Scientist: A phenylalanine side chain sits among the helices of this site, with a run of acidic residues nearby. The target is ABC-three component system middle component 2, from Actinomycetes, and the design is a 94-residue minibinder.

Target sequence: MRLSALDTSFEAELRALIFLFLLDEPTDVDYLACLDTLTVNAHTFGLGQTNVNGTHRLASGELNARTHLMTQALQHMTIQGLVHYTQDNGHGRFDISDEGATLVNRLSTQYATDFFNAALETIERVDDQDTNTLTSFILTAATPGESR

Starting binder: SNRLLVDYDKLTLEDILQMIKELREDYEEVKPLIEDPNIIEELEEGFDFIMKKLDEYKKATSPKGKKDRAKGVVFAINQVNERIKEVGERERNK

The predicted pose of the binder on its target:
Amino acid sequence: MRLSALDTSFEAELRALIFLFLLDEPTDVDYLACLDTLTVNAHTFGLGQTNVNGTHRLASGELNARTHLMTQALQHMTIQGLVHYTQDNGHGRFDISDEGATLVNRLSTQYATDFFNAALETIERVDDQDTNTLTSFILTAATPGESR
Amino acid sequence: SNRLLVDYDKLTLEDILQMIKELREDYEEVKPLIEDPNIIEELEEGFDFIMKKLDEYKKATSPKGKKDRAKGVVFAINQVNERIKEVGERERNK
């Protein structure tokens, strides 16, 4: 079955919201994109038992594409009141609102359950690593020769 | 009431166990109305998932780990709760 563009966009918003629900502090989009890349490819990165969106070849551009997905998802959810945007020293950060947290706690689909569990394990595994470290890890694991 | 907006820093094992007990009671009220055994199996699997997350919570030793796993347990409880409400409404409207 092929996912529609709308279903893919909705899934990205759901994933971003779950990440923000699990994180206790305002978070930038680049970190969220790293988490998204690692979590949906958790088995490929040795972080979990399954790849939530199925197994696929890790392309060198996946992190950049997921950064755009996360940016669009966060912008849309900010307008809807599901996340808060703050600016700290010129850097945009997002955290979950009460409305967003309520939405997460009402999720009842198998995708949401699978992703929540994968996200929890990923966050625990990478808890003390910054965006630069995670970016380097992802790019090194992509197709050899593209990290140069 | 405020099961959806939880103060995870103050949540105790006793609170979680009470939430699970209340959820099981709600399920037992709905269960006799359910004719489709696949729905019963789905809900029982939901309770198995809750118990798995509870075990993870009990085993967590750091403050951050405990808080993260509390979020996991509450999420699992809320998923099953929403499904029980949906199924109960559907069966009563038949």

Colleague: Every structure and outcome here is computed, and none is measured. The edited residues are the binder's, and the partners they touch are the target's.

Scientist: Take serine in place of Asn78, which lies in helix 3 and hydrogen-bonds to the target's Asn105. Is that affinity-enhancing, reducing or neutral?

Colleague: Neutral, by prediction. Serine loses the hydrogen bond but still rests against Asn105, so that bond seems dispensable. The start remains the working design.

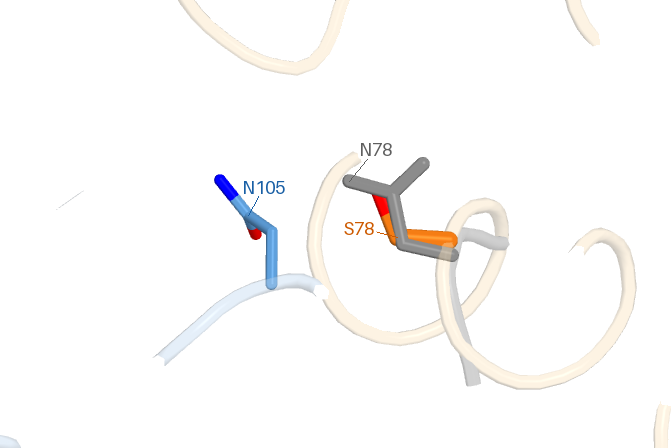
Serine in place of Asn78 beside target Asn105, with the old side chain gray, the new one orange and the target blue. Only one of the repeated predictions is pictured each time, with dashes for its possible hydrogen bonds; the text counts only contacts that most of the models share.

Scientist: Next is arginine in place of Gly72, in helix 3, where glycine grazes Phe116. This candidate and the working design bind about equally: true or false?

Colleague: False; it is predicted to bind far worse, and no reliable pose emerges. Glycine probably lets the helix approach the target closely, leaving no room for arginine.

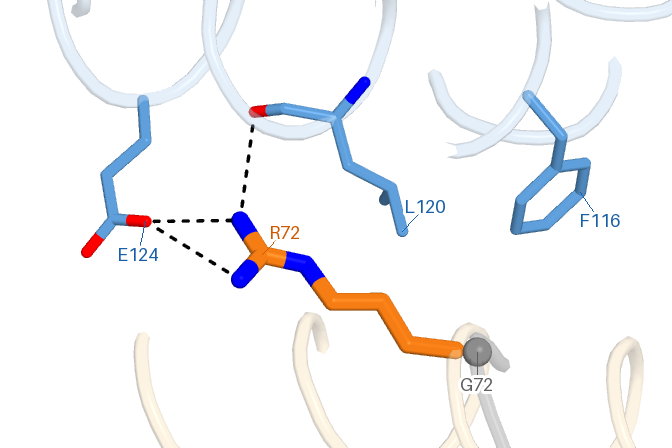
Arginine in place of Gly72, with target Phe116, Leu120 and Glu124.

Scientist: How would binding shift with glutamine in place of Leu4 and tyrosine in place of Arg69? Leu4, in the opening loop, touches Asn105 and makes a backbone hydrogen bond there. Arg69, in helix 3, lies against Leu120 and forms salt bridges with Glu121 and Glu124.

Colleague: The prediction is little shift, so neither is kept. Gln4 has no steady partner, while Tyr69 and the binder's Asp68 both meet Glu124, and its Leu5 reaches Ala101. Tyr69 also retains Leu120, so packing may offset the lost bonds.

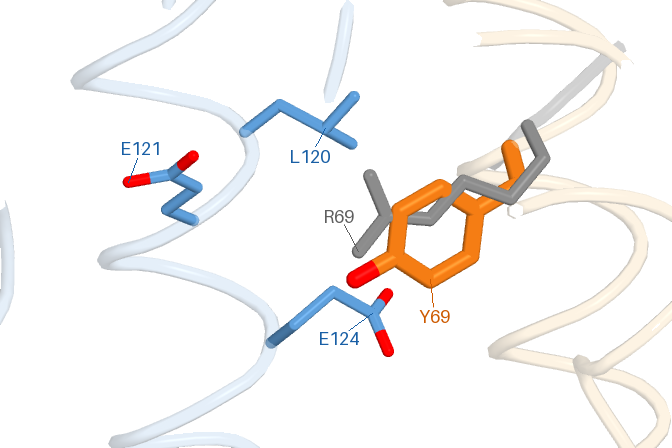
Tyrosine in place of Arg69, with target Leu120, Glu121 and Glu124.

Scientist: How would you categorise that same tyrosine together with glutamine in place of Tyr8, a loop residue resting on Phe21?

Colleague: Strongly affinity-reducing in the predictions, with no dependable pose. Since Tyr69 is tolerated in the previous candidate, suspicion falls on losing the ring against Phe21.

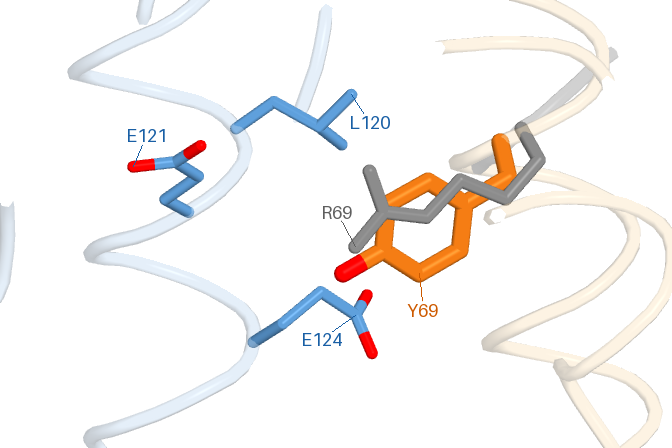
Tyrosine in place of Arg69 in this candidate, with target Leu120, Glu121 and Glu124.

Scientist: Consider isoleucine in place of both Gly72, near Phe116, and Phe75, which meets Val104, Thr113 and Phe116 from helix 3. Is it true that binding stays about equal?

Colleague: No, computed binding is far worse, and the binder's placement is uncertain. Crowding at 72 would fit the arginine result, but this pair cannot apportion the blame.

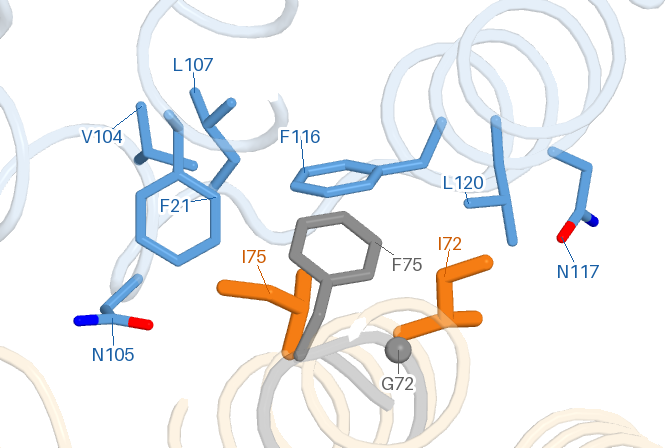
Isoleucine in place of Gly72 and Phe75, with target residues including Phe21, Val104 and Phe116.

Scientist: What shift would follow from lysine in place of Arg69, the partner of those two glutamates, plus asparagine in place of Gln79, which hydrogen-bonds to Thr113 from helix 3?

Colleague: Binding is expected to weaken, and there is no trustworthy pose to inspect. Both edits keep similar chemistry but shorten the reach, so either might fall short of its partner.

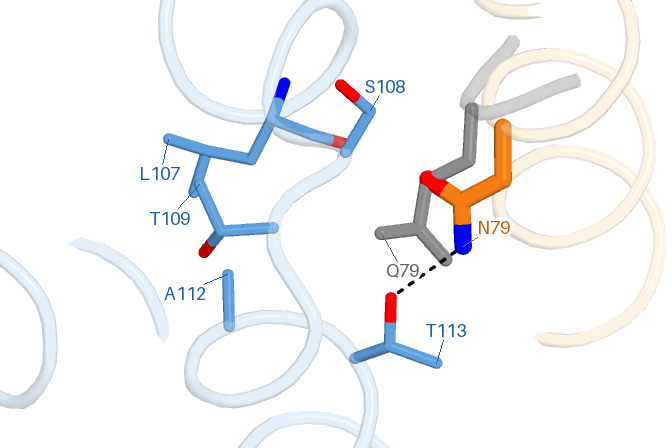
Asparagine in place of Gln79, with target residues including Leu107, Ser108 and Thr113.

Scientist: Categorise tryptophan in place of Arg3, a loop residue with no lasting target contact.

Colleague: Strongly affinity-enhancing, as modelled, and this becomes the working design. Trp3 only brushes Asn105, so the contacts don't explain a gain that large.

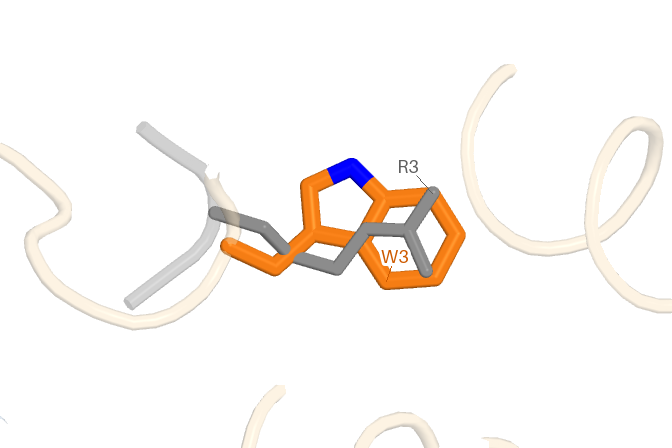
Tryptophan in place of Arg3, with no target residue near enough to draw.

Scientist: With Trp3 carried forward, take glutamine in place of Asn78, the hydrogen-bond partner of Asn105. About equal binding: true or false?

Colleague: False; predicted binding is far worse. Gln78 hardly reaches a contact with Asn105. Since the smaller serine is tolerated, the extra length probably fits this spot badly.

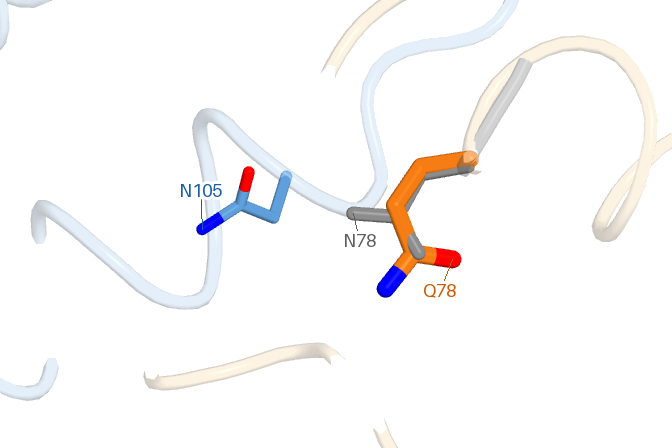
Glutamine in place of Asn78, with target Asn105.

Scientist: How would binding respond to valine in place of Leu4? That leucine now touches Thr102, Asn105 and Arg106, with its backbone bond intact.

Colleague: It would likely weaken, the predictions say. Valine keeps all those contacts, so they offer no explanation. Branching next to the backbone may suit this loop poorly.

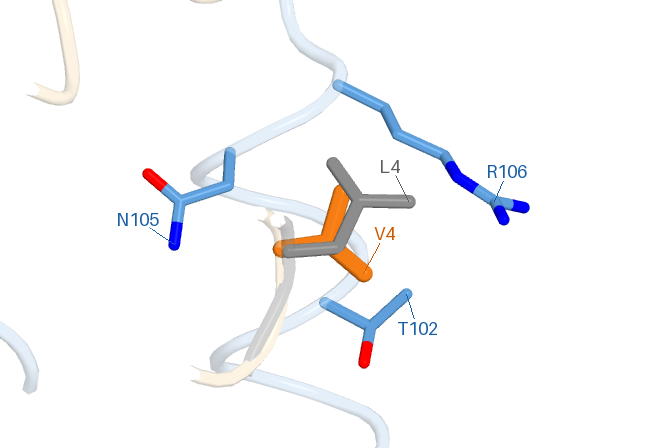
Valine in place of Leu4, with target Thr102, Asn105 and Arg106.

Scientist: Which category fits isoleucine in place of Glu82, in helix 3? In the working design the glutamate just skims Ser108.

Colleague: Affinity-enhancing, by prediction, so Ile82 joins Trp3. It settles against Arg106 and Ser108. An arginine has a hydrocarbon stem as well as a charge, which may give isoleucine a useful surface.

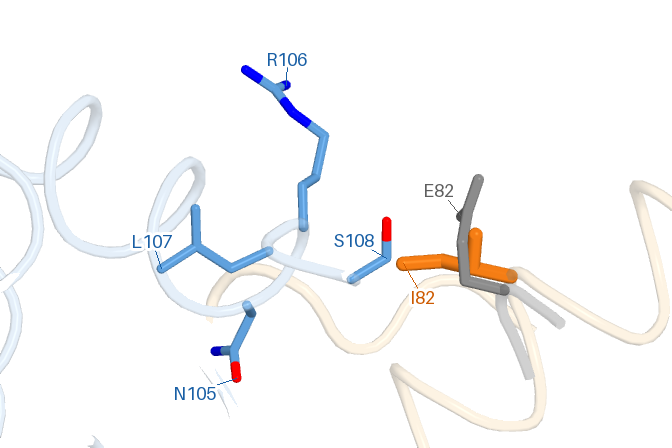
Isoleucine in place of Glu82, with target Asn105, Arg106, Leu107 and Ser108.

Scientist: Now isoleucine in place of Lys71. This helix 3 lysine lies across Phe21 and Leu22, hydrogen-bonds to the Phe21 backbone and pairs with Asp24. Does a claim of equal binding hold?

Colleague: No; modelled binding is far worse, without a credible pose. Isoleucine can supply neither the hydrogen bond nor the salt bridge, which is the likely cost.

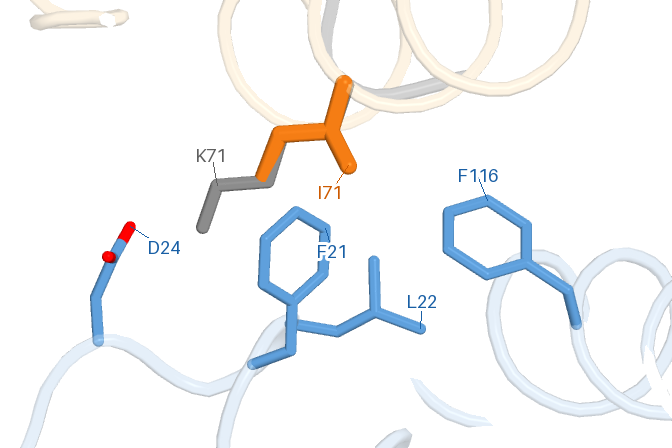
Isoleucine in place of Lys71, laid onto the earlier design's pose, with target Phe21, Leu22, Asp24 and Phe116.

Scientist: How would binding move with glutamate in place of Phe49 and tyrosine in place of Asp68? Phe49, in helix 2, grazes Asn117. Asp68, in helix 3, touches Leu120 and sits near the like-charged Asp24.

Colleague: It is predicted to strengthen, and both edits enter the working design. Glu49 still only grazes Asn117, whereas Tyr68 lies against Ile123, Glu124 and Asp127 and hydrogen-bonds to Asp127. Trading repulsion for packing plausibly helps, though the two edits aren't separated.

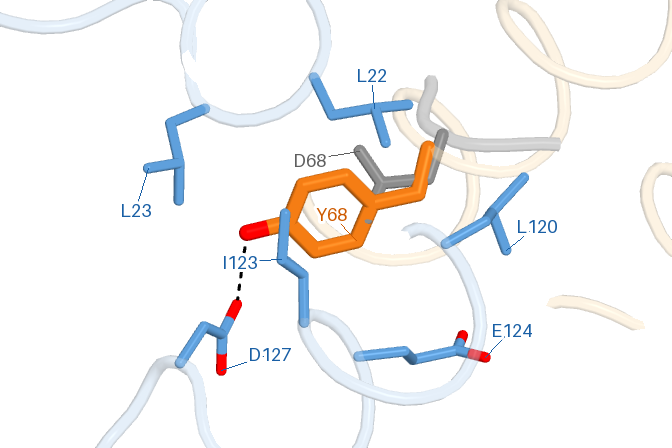
Tyrosine in place of Asp68, with target residues including Ile123, Glu124 and Asp127.

Scientist: Categorise glutamine in place of Tyr8 alone. The tyrosine now hydrogen-bonds to Asn105 besides resting on Phe21.

Colleague: Sharply affinity-reducing, as computed. Gln8 keeps the hydrogen bond but loses Phe21. The binder's Leu4 and Leu5 also let go of Thr102 and Asp98 respectively, and its Lys64 loses a salt bridge to Asp127. The ring appears to anchor the loop.

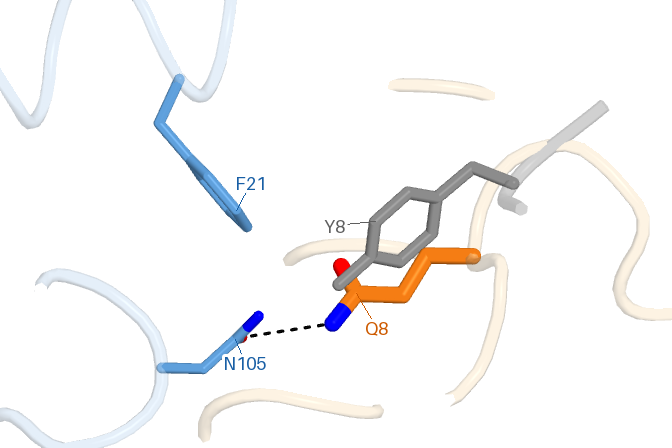
Glutamine in place of Tyr8, with target Phe21 and Asn105.

Scientist: Take isoleucine in place of Phe75 alone, where the ring covers Val104, Thr113 and Phe116. True or false: binding is about equal?

Colleague: False; it is expected to be worse. Ile75 keeps Val104 and Phe116 but swaps Thr113 for Phe21 and Asn105, while the binder's Tyr8, Asn78 and Ile82 lose some contact. A branched side chain probably seats the helix differently from a flat ring.

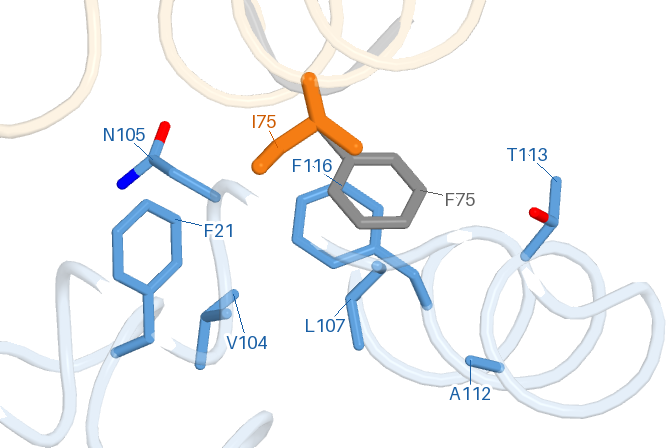
Isoleucine in place of Phe75, with target residues including Phe21, Val104, Asn105, Thr113 and Phe116.

Scientist: What shift comes with glutamate in place of Leu4, against Thr102, Asn105 and Arg106?

Colleague: Probably none, by prediction, so leucine stays. Glu4 keeps those contacts and adds a salt bridge to Arg106, while the binder's Gln79 loses its bond to Thr113. These may cancel, and exposed salt bridges often add little.

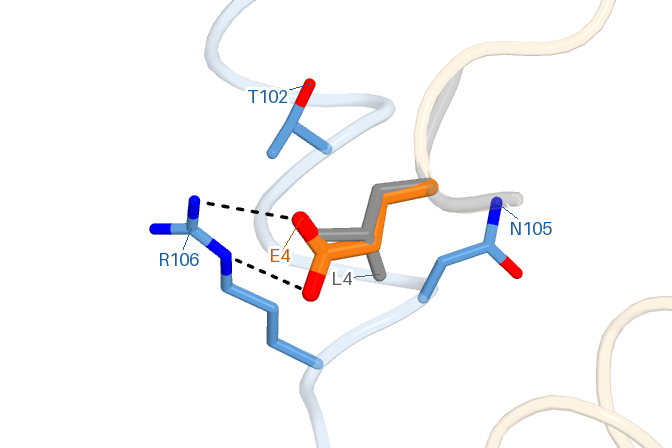
Glutamate in place of Leu4, with target Thr102, Asn105 and Arg106.

Scientist: And the category for serine in place of Glu49, which skims Asn117?

Colleague: Affinity-neutral in the predictions, so Glu49 stays. Ser49 has no steady partner. The glutamate thus seems unnecessary, which points to Tyr68 for the earlier gain, although removing Phe49 could also contribute.

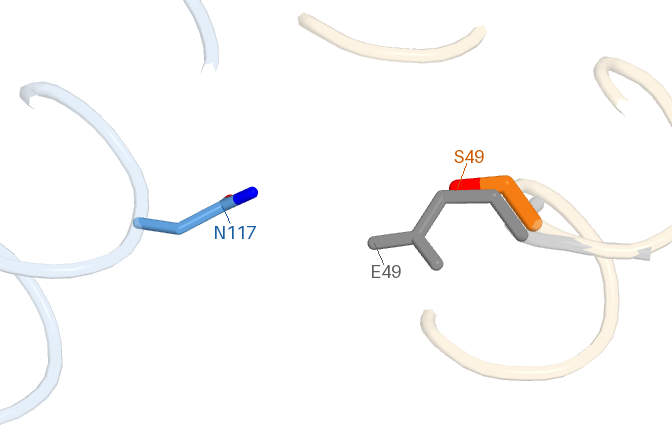
Serine in place of Glu49, with target Asn117.

Scientist: Which design ranks highest overall?

Colleague: The one carrying Trp3, Glu49, Tyr68 and Ile82. It is predicted to bind far better than the start, with a confidently modelled interface.

Final sequence: SNWLLVDYDKLTLEDILQMIKELREDYEEVKPLIEDPNIIEELEEGFDEIMKKLDEYKKATSPKGKKYRAKGVVFAINQVNIRIKEVGERERNK

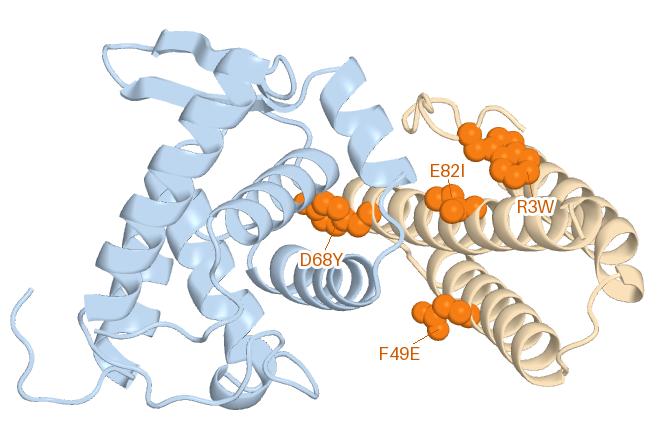
The whole final complex, with the target pale blue, the binder pale orange and side chains that differ from the start as orange spheres.

Scientist: So what does this target want from a binder?

Colleague: The predictions favor aromatic rings at binder positions 8 and 75, against the target's Phe21 and its Val104 and Phe116 patch, with lysine at 71 reaching the backbone of Phe21 and Leu22. Around that core they favor isoleucine at 82, tryptophan at 3 for unclear reasons, and probably tyrosine at 68 facing the acidic edge. Positions 4 and 49 accept some variety.

They disfavor bulk at 72, a longer side chain at 78, valine at 4, and shortening 69 and 79 together. Keeping a hydrogen bond at 8 does not make up for losing the ring, and an added salt bridge need not raise predicted affinity.